# Editing a nanobody against a GatB/YqeY domain-containing protein

The target was a GatB/YqeY domain-containing protein from the Microgenomates group.

Target sequence: MLSADRIKAEMVAAMKSGDALKVSVLRMLISALGYKQIDVQRDLTDEDVTVVVQNEAKKRREAIESFAKAGRTESVAKEKRELEILQAYLPK

Starting nanobody, numbered sequentially rather than by an antibody scheme: QVKLEESGGGLVQAGGSLRLSCAASERKSRILASAWFRQAPGAEREFVAVILSGLGFTYYADSVKGRFTISRDNAKVTVYLQMNNLKREDTAVYFCAVTKQFDFSTDPDEYDYWGQGTQVTVSS

Nothing was tested at the bench, so every structure and every effect on binding here is a prediction.

## Candidate 1: F104L

The edit replaced Phe104 in the binder's CDR3 with the smaller leucine. The starting nanobody could not be placed reliably on the target, so the ring had no known partners.

The swap was expected to make no real difference. Placement remained uncertain, and the starting design stayed as the current lead.

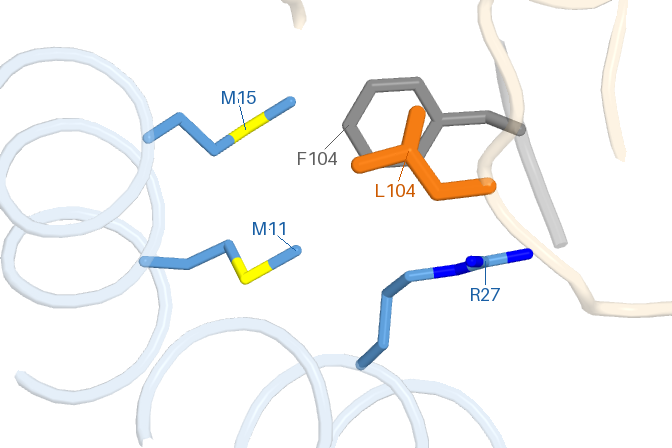
F104L is shown with the old side chain in gray, the new one in orange, and target residues Met11, Met15 and Arg27 in blue. Here and below, any dashes link polar atoms that lie close in one sampled model; only those that persist from model to model count as bonds in the text.

## Candidate 2: F57H, D103V, E110D

Phe57 in CDR2 became histidine, while in CDR3 Asp103 became valine and Glu110 became aspartate. None of the old residues had contacts that could be trusted.

Together, the edits were expected to hurt, and they were dropped. With no dependable arrangement afterward either, contacts could not explain the decline or single out an edit.

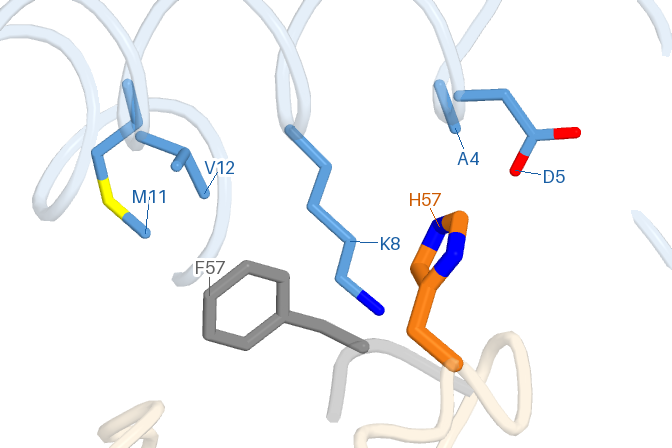
F57H is shown near target residues Ala4, Asp5, Lys8, Met11 and Val12.

## Candidate 3: Q101E

Gln101 in CDR3, whose partners were likewise unknown, became glutamate, which has a similar shape but carries a negative charge.

This edit was expected to help, and the candidate became the current lead. The nanobody now had a defined position, including a salt bridge from its Asp103 to the target's Arg27. Glu101 itself made no lasting contact with the target, so any benefit was probably indirect, perhaps through loop shape or overall charge.

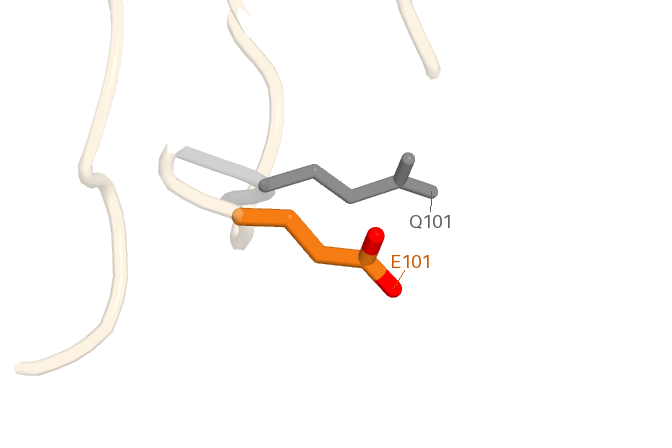
Q101E is shown with no target residue close enough to draw.

## Candidate 4: D103V, E110D

Two CDR3 acids changed. Asp103, which formed the salt bridge with the target's Arg27, became valine, and Glu110, which had no consistent partner, was shortened to aspartate.

The pair was expected to help, and both edits were carried forward. Val103 only grazed Arg27, and Asp110 took over the salt bridge. CDR2 shifted too: Leu55 left the target's Lys8 and Ile30 for Gln37, Phe57 traded the target's Met11 for Ala4, and Thr58 gained a backbone hydrogen bond with Lys8.

Moving the charge pair may have let the nanobody sit better against the helices. The result also cast suspicion on F57H in candidate 2, although that design lacked Glu101.

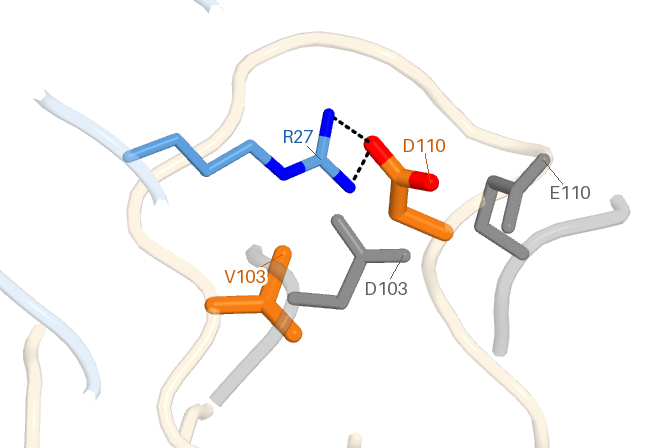
D103V and E110D are shown with the target's Arg27.

## Candidate 5: F102L, V103T

In CDR3, Phe102 became leucine and Val103 became threonine. The ring had lain across the target's Ser31, Gly34, Tyr35 and Ile38, while the valine just brushed Arg27.

These edits were expected to hurt and were not kept. Leu102 still rested on Gly34 and Tyr35 and made backbone hydrogen bonds with Ser31 and Tyr35, but it no longer covered Ser31 or Ile38. The binder's Phe104 gained a backbone hydrogen bond with Arg27, while the Asp110 salt bridge and CDR2's hydrogen bonds with the target's Gln37 disappeared.

A glycine leaves a shallow hollow on a helix, which a flat ring plausibly fills better than leucine does. The threonine may also have contributed to the loss.

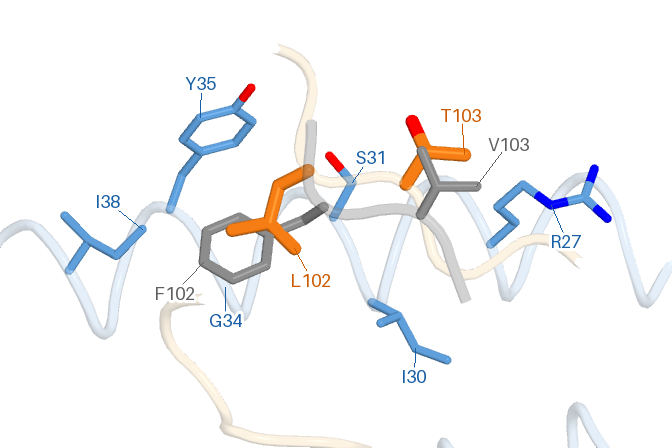
F102L and V103T are shown with target residues Arg27, Ile30, Ser31, Gly34, Tyr35 and Ile38.

## Candidate 6: K100Q

Lys100 in CDR3, in marginal contact with the target's Tyr35, became neutral glutamine.

Little change in binding was expected, so the current lead stood. Gln100 skimmed Tyr35 as the lysine had, and the binder's Gly54 lost its backbone hydrogen bond with the target's Gln37. The positive charge seemed to contribute little.

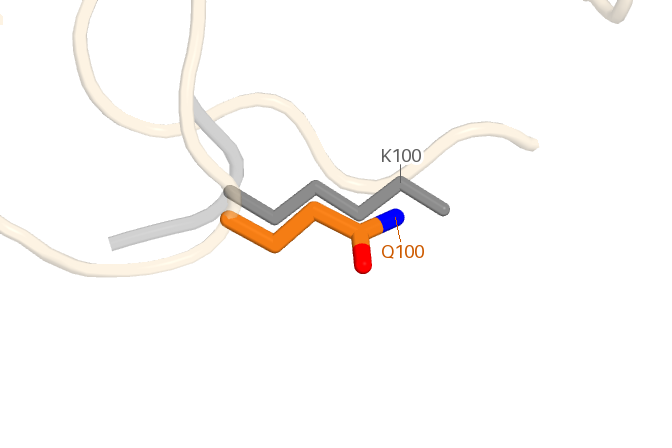
K100Q is shown without any target residue in drawing range.

## Candidate 7: S53P, G54L, F104L

In CDR2, Ser53 became proline and Gly54 became leucine, and in CDR3 Phe104 became leucine. The serine had no regular partner, the glycine shared a backbone hydrogen bond with the target's Gln37, and the phenylalanine sat against the target's Lys8, Met11 and Ile30.

This combination was expected to help, and all three edits entered the current lead. Leu54 kept the hydrogen bond and added hydrophobic contact with the target's Ile38, although neighboring Leu55 lost its own bond to Gln37. Pro53 made no stable contact, and Leu104 retained only Met11.

Covering Ile38 was a plausible source of the gain, as was stiffening the loop with proline. F104L alone had been neutral, but in a different background, so the credit could not be divided.

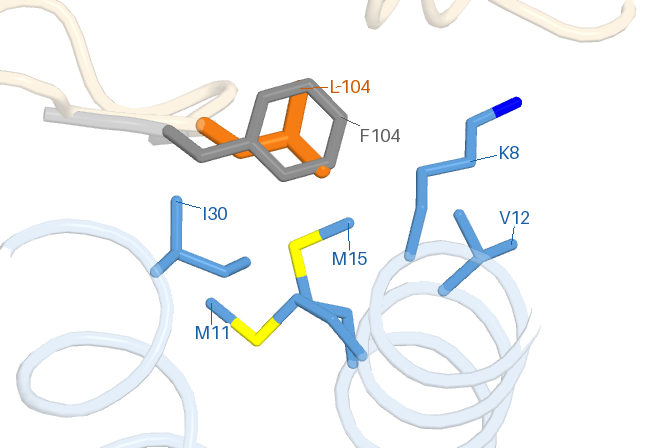
F104L is shown among target residues Lys8, Met11, Val12, Met15 and Ile30.

## Candidate 8: Y59T, D110Y

Tyr59 in CDR2, which lay against the target's Val12, Met15 and Lys16, became threonine. Asp110 in CDR3, the salt-bridge partner of the target's Arg27, became tyrosine.

The edits were expected to hurt badly and were discarded. The nanobody no longer had a credible placement. Threonine was probably too short to cover the hydrophobic patch, and tyrosine could not supply a negative charge for Arg27. Either loss might have been enough.

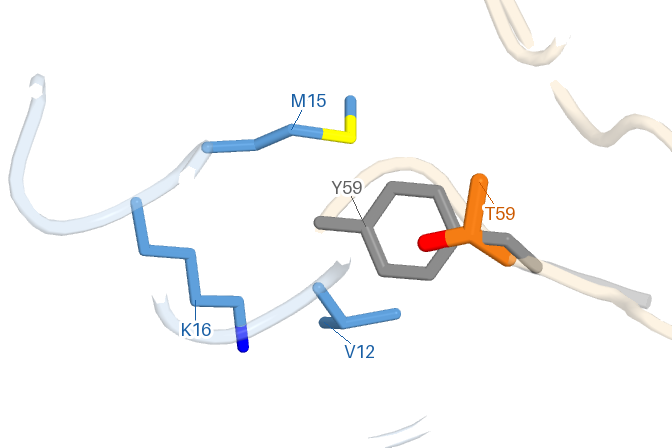
Y59T is shown with target residues Val12, Met15 and Lys16.

## Candidate 9: L52Y, L54K

Two CDR2 leucines changed. Leu52, which only just reached the target's Ile30, became tyrosine. Leu54, which touched the target's Ile38 and had a backbone hydrogen bond with Gln37, became lysine.

The current lead stayed, because this pair was expected to hurt severely. No reliable complex remained to inspect. Tyrosine may have crowded the space by Ile30, or lysine may have put a charge where Ile38 favored a nonpolar neighbor.

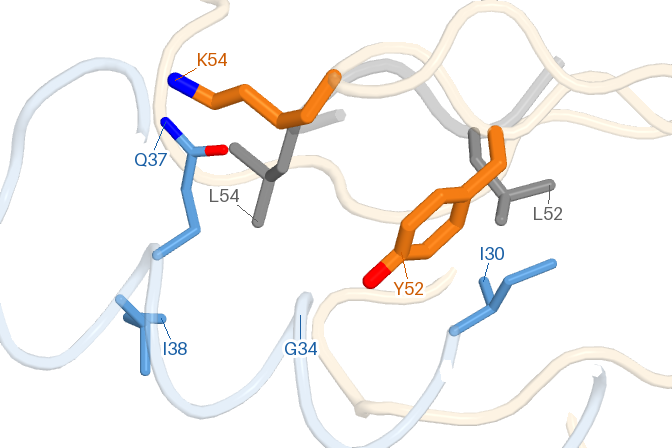
L52Y and L54K are shown with target residues Ile30, Gly34, Gln37 and Ile38.

## Candidate 10: L52I, T106P

Leu52 in CDR2, lightly touching the target's Ile30, became isoleucine. Thr106 in CDR3, which had no persistent target contact, became proline.

The two edits were expected to help and were adopted. Ile52 touched Ile30 just as lightly, while Pro106 settled against the target's Met15. The binder's Leu104 moved from the target's Met11 to Lys8.

Proline offers a small nonpolar surface and restricts the backbone, and both could have been useful beside the methionine. Neither edit was tried alone, however.

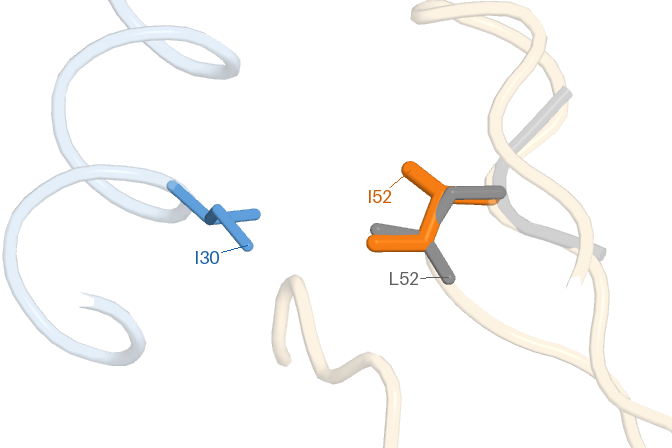
L52I is shown beside the target's Ile30.

## Candidate 11: I52F, L104M

Ile52 in CDR2, at the edge of the target's Ile30, became phenylalanine. Leu104 in CDR3, which leaned on the target's Lys8, became the more flexible methionine.

This combination was expected to hurt a great deal and was rejected. The binding arrangement became uncertain again. Both candidates with an aromatic residue at binder position 52 had now fared very poorly, suggesting limited room there, although each carried a second edit that could have been responsible.

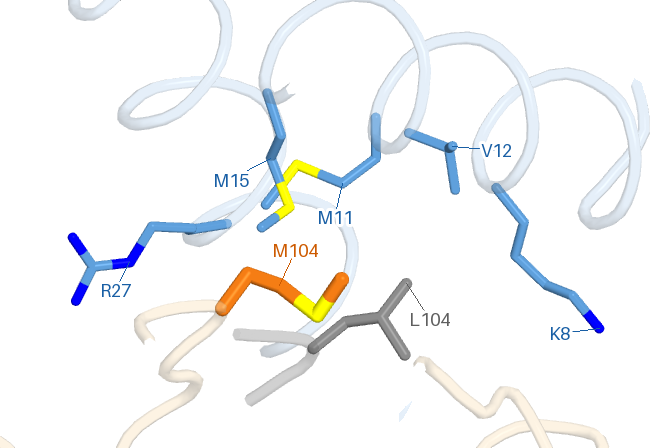
L104M is shown with target residues Lys8, Met11, Val12, Met15 and Arg27.

## Candidate 12: K100Q

Lys100 in CDR3 again became glutamine, this time in a design where the lysine had no sustained target contact.

The edit was expected neither to help nor to hurt, and it was left out. Gln100 found no partner either, consistent with this charge mattering little.

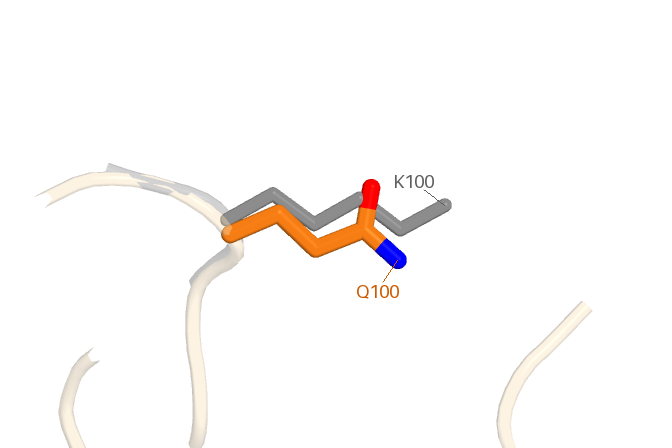
K100Q is shown with no target residue near enough to include.

## Candidate 13: L32Y, I52L, P108E

Leu32 in CDR1 became tyrosine, Ile52 in CDR2 reverted to leucine, and Pro108 in CDR3 became glutamate. The first two had grazed the target's Tyr35 and Ile30, respectively, while the proline had no regular partner.

Binding was expected to stay about the same, and none of the edits was kept. Tyr32 lay against the target's Tyr35 and Ile38, Leu52 still brushed Ile30, and Glu108 made no lasting contact. The binder's Leu104 lost touch with the target's Lys8. The added aromatic contact brought no evident net benefit.

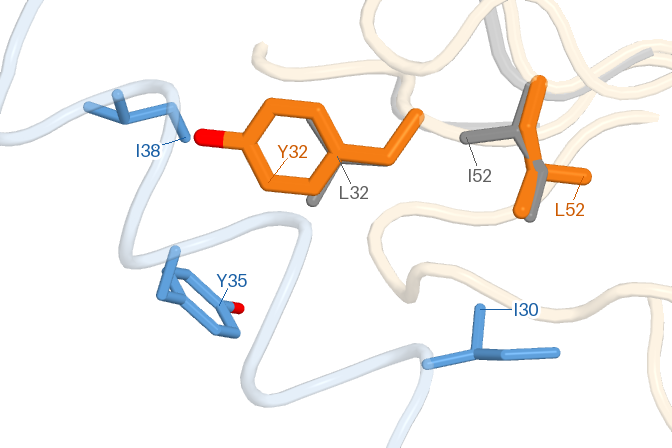
L32Y and I52L are shown with target residues Ile30, Tyr35 and Ile38.

## Candidate 14: L55F

Leu55 in CDR2, nestled against the target's Leu33, Gly34 and Gln37, became phenylalanine.

The larger side chain was expected to hurt, so leucine stayed. Phe55 reached a different patch, made of the target's Met1, Ala4 and Leu44. Its neighbors rearranged: Leu54 left the target's Gln37 and Ile38 for Ile30, Phe57 lost Ile30, and Pro53 picked up a backbone hydrogen bond with Gln37. The binder's Leu32 also closed on the target's Tyr35.

The ring probably did not fit the leucine's site, and the replacement contacts apparently failed to make up for disturbing CDR2.

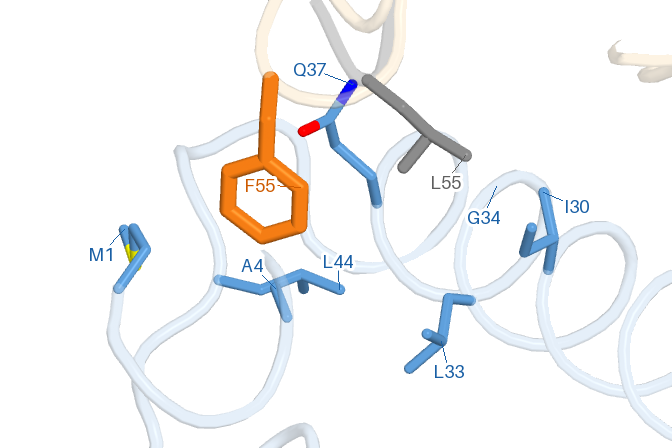
L55F is shown with target residues Met1, Ala4, Ile30, Leu33, Gly34, Gln37 and Leu44.

## Candidate 15: L32Y, P108E

Leu32 in CDR1, in faint contact with the target's Tyr35, became tyrosine. Pro108 in CDR3, with no stable partner, became glutamate.

No appreciable effect was expected, and the current lead held. Tyr32 again covered the target's Tyr35 and Ile38, and Glu108 stayed unengaged. The target's Lys8 lost both its backbone hydrogen bond with binder Thr58 and its contact with binder Leu104, so gains and losses may have balanced.

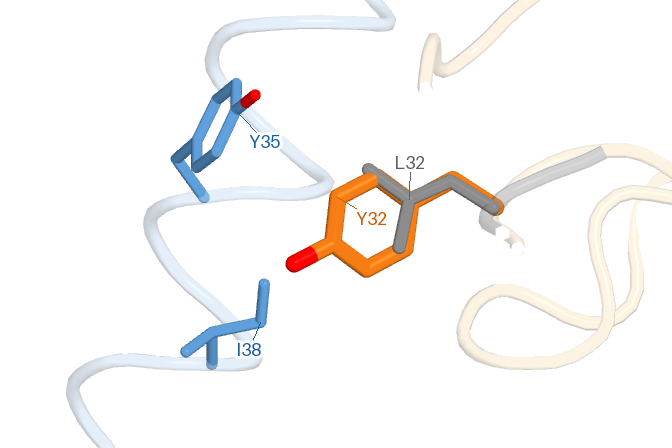
L32Y is shown with target residues Tyr35 and Ile38.

## Candidate 16: T99S

Thr99 in CDR3, which did not consistently touch the target, lost a methyl group to become serine.

The edit was expected to leave binding essentially unchanged and was not retained. Ser99 was no more involved than the threonine, suggesting that the methyl group mattered little.

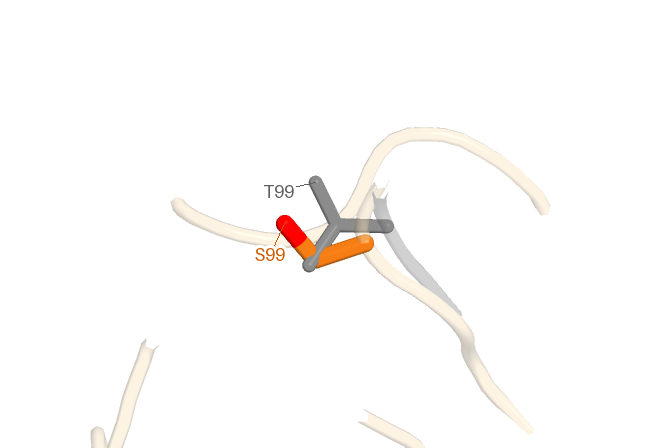
T99S is shown with no target residue close enough to appear.

## Candidate 17: P108E

Pro108 in CDR3, which lacked a lasting target contact, became glutamate on its own.

Neither help nor harm was expected, so proline remained. Glu108 found no steady partner, and the position appeared to tolerate both the charge and the freer backbone.

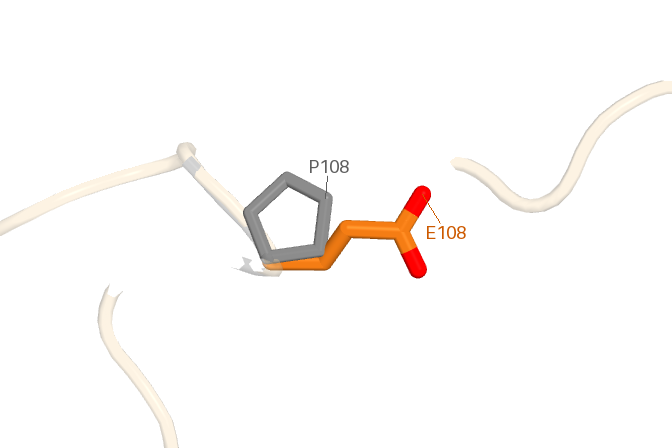
P108E is shown with no target residue within drawing distance.

## Candidate 18: L32Y, I52L

Leu32 in CDR1 became tyrosine and Ile52 in CDR2 became leucine. They had made only glancing contact with the target's Tyr35 and Ile30, respectively.

The pair was expected to change little and was not adopted. Tyr32 rested on the target's Tyr35 and Ile38, and Leu52 still skimmed Ile30. Nothing was lost elsewhere this time, which weakened the idea that lost Lys8 contacts had hidden a benefit from the tyrosine. Perhaps the binder's Phe102 and Leu54 already covered this patch well enough.

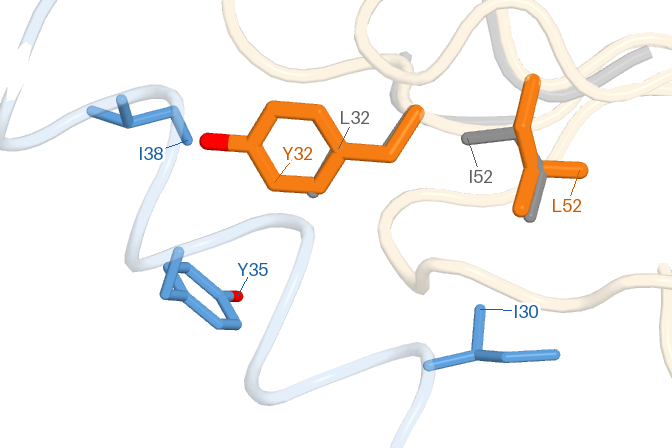
L32Y and I52L are shown beside target residues Ile30, Tyr35 and Ile38.

## The final design

The best design was candidate 10, which carried L52I, S53P, G54L, Q101E, D103V, F104L, T106P and E110D. Together these edits were expected to help greatly relative to the start, and the interface was predicted with confidence.

Final sequence: QVKLEESGGGLVQAGGSLRLSCAASERKSRILASAWFRQAPGAEREFVAVIIPLLGFTYYADSVKGRFTISRDNAKVTVYLQMNNLKREDTAVYFCAVTKEFVLSPDPDDYDYWGQGTQVTVSS

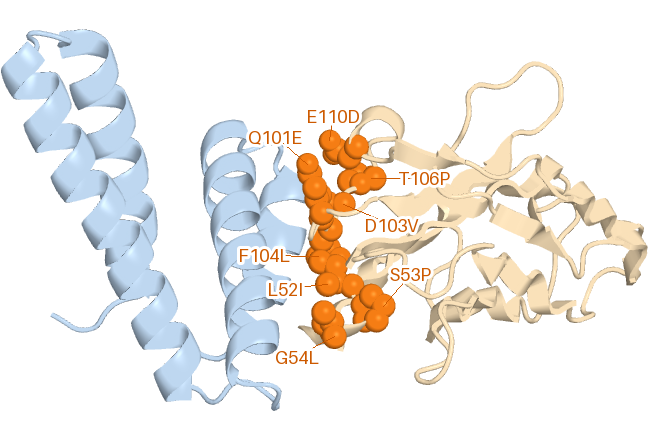
The whole final complex is shown with the target in pale blue, the binder in pale orange, and side chains that differ from the start as orange spheres.

## What this target wants from a binder

The predictions favored nonpolar side chains fitted closely to two helical stretches of the target. Along the stretch from Ile30 to Ile38, they favored an aromatic ring at binder position 102 over the target's Gly34 and Tyr35. Leucines suited binder positions 54 and 55, the first against the target's Ile38 and the second against Leu33, Gly34 and Gln37.

Along the stretch from Ala4 to Lys16, the binder's Phe57 covered Ala4 and Lys8 while also reaching the target's Ile30, and its Tyr59 covered Val12 and Met15. The binder's smaller Leu104 and Pro106 met Lys8 and Met15, respectively. Most of these preferences were inferred from combined edits.

Polar contacts completed the modelled interface. Binder Asp110 paired with target Arg27, and framework Asp62 paired with target Lys16, although the binder's Lys65 put a like charge nearby. Neither framework position was varied. Backbone hydrogen bonds joined binder Leu54 to target Gln37 and binder Thr58 to target Lys8.

The clearest thing to avoid in the binder was phenylalanine at 55. The predictions also disfavored combinations that put an aromatic residue at 52, lysine at 54 or methionine at 104, replaced the aromatic residues at 57, 59 or 102, or removed the acid at 110. Edits at 32, 99, 100 and 108 made little difference even when they added contact, whereas Glu101 was favored without any steady contact of its own.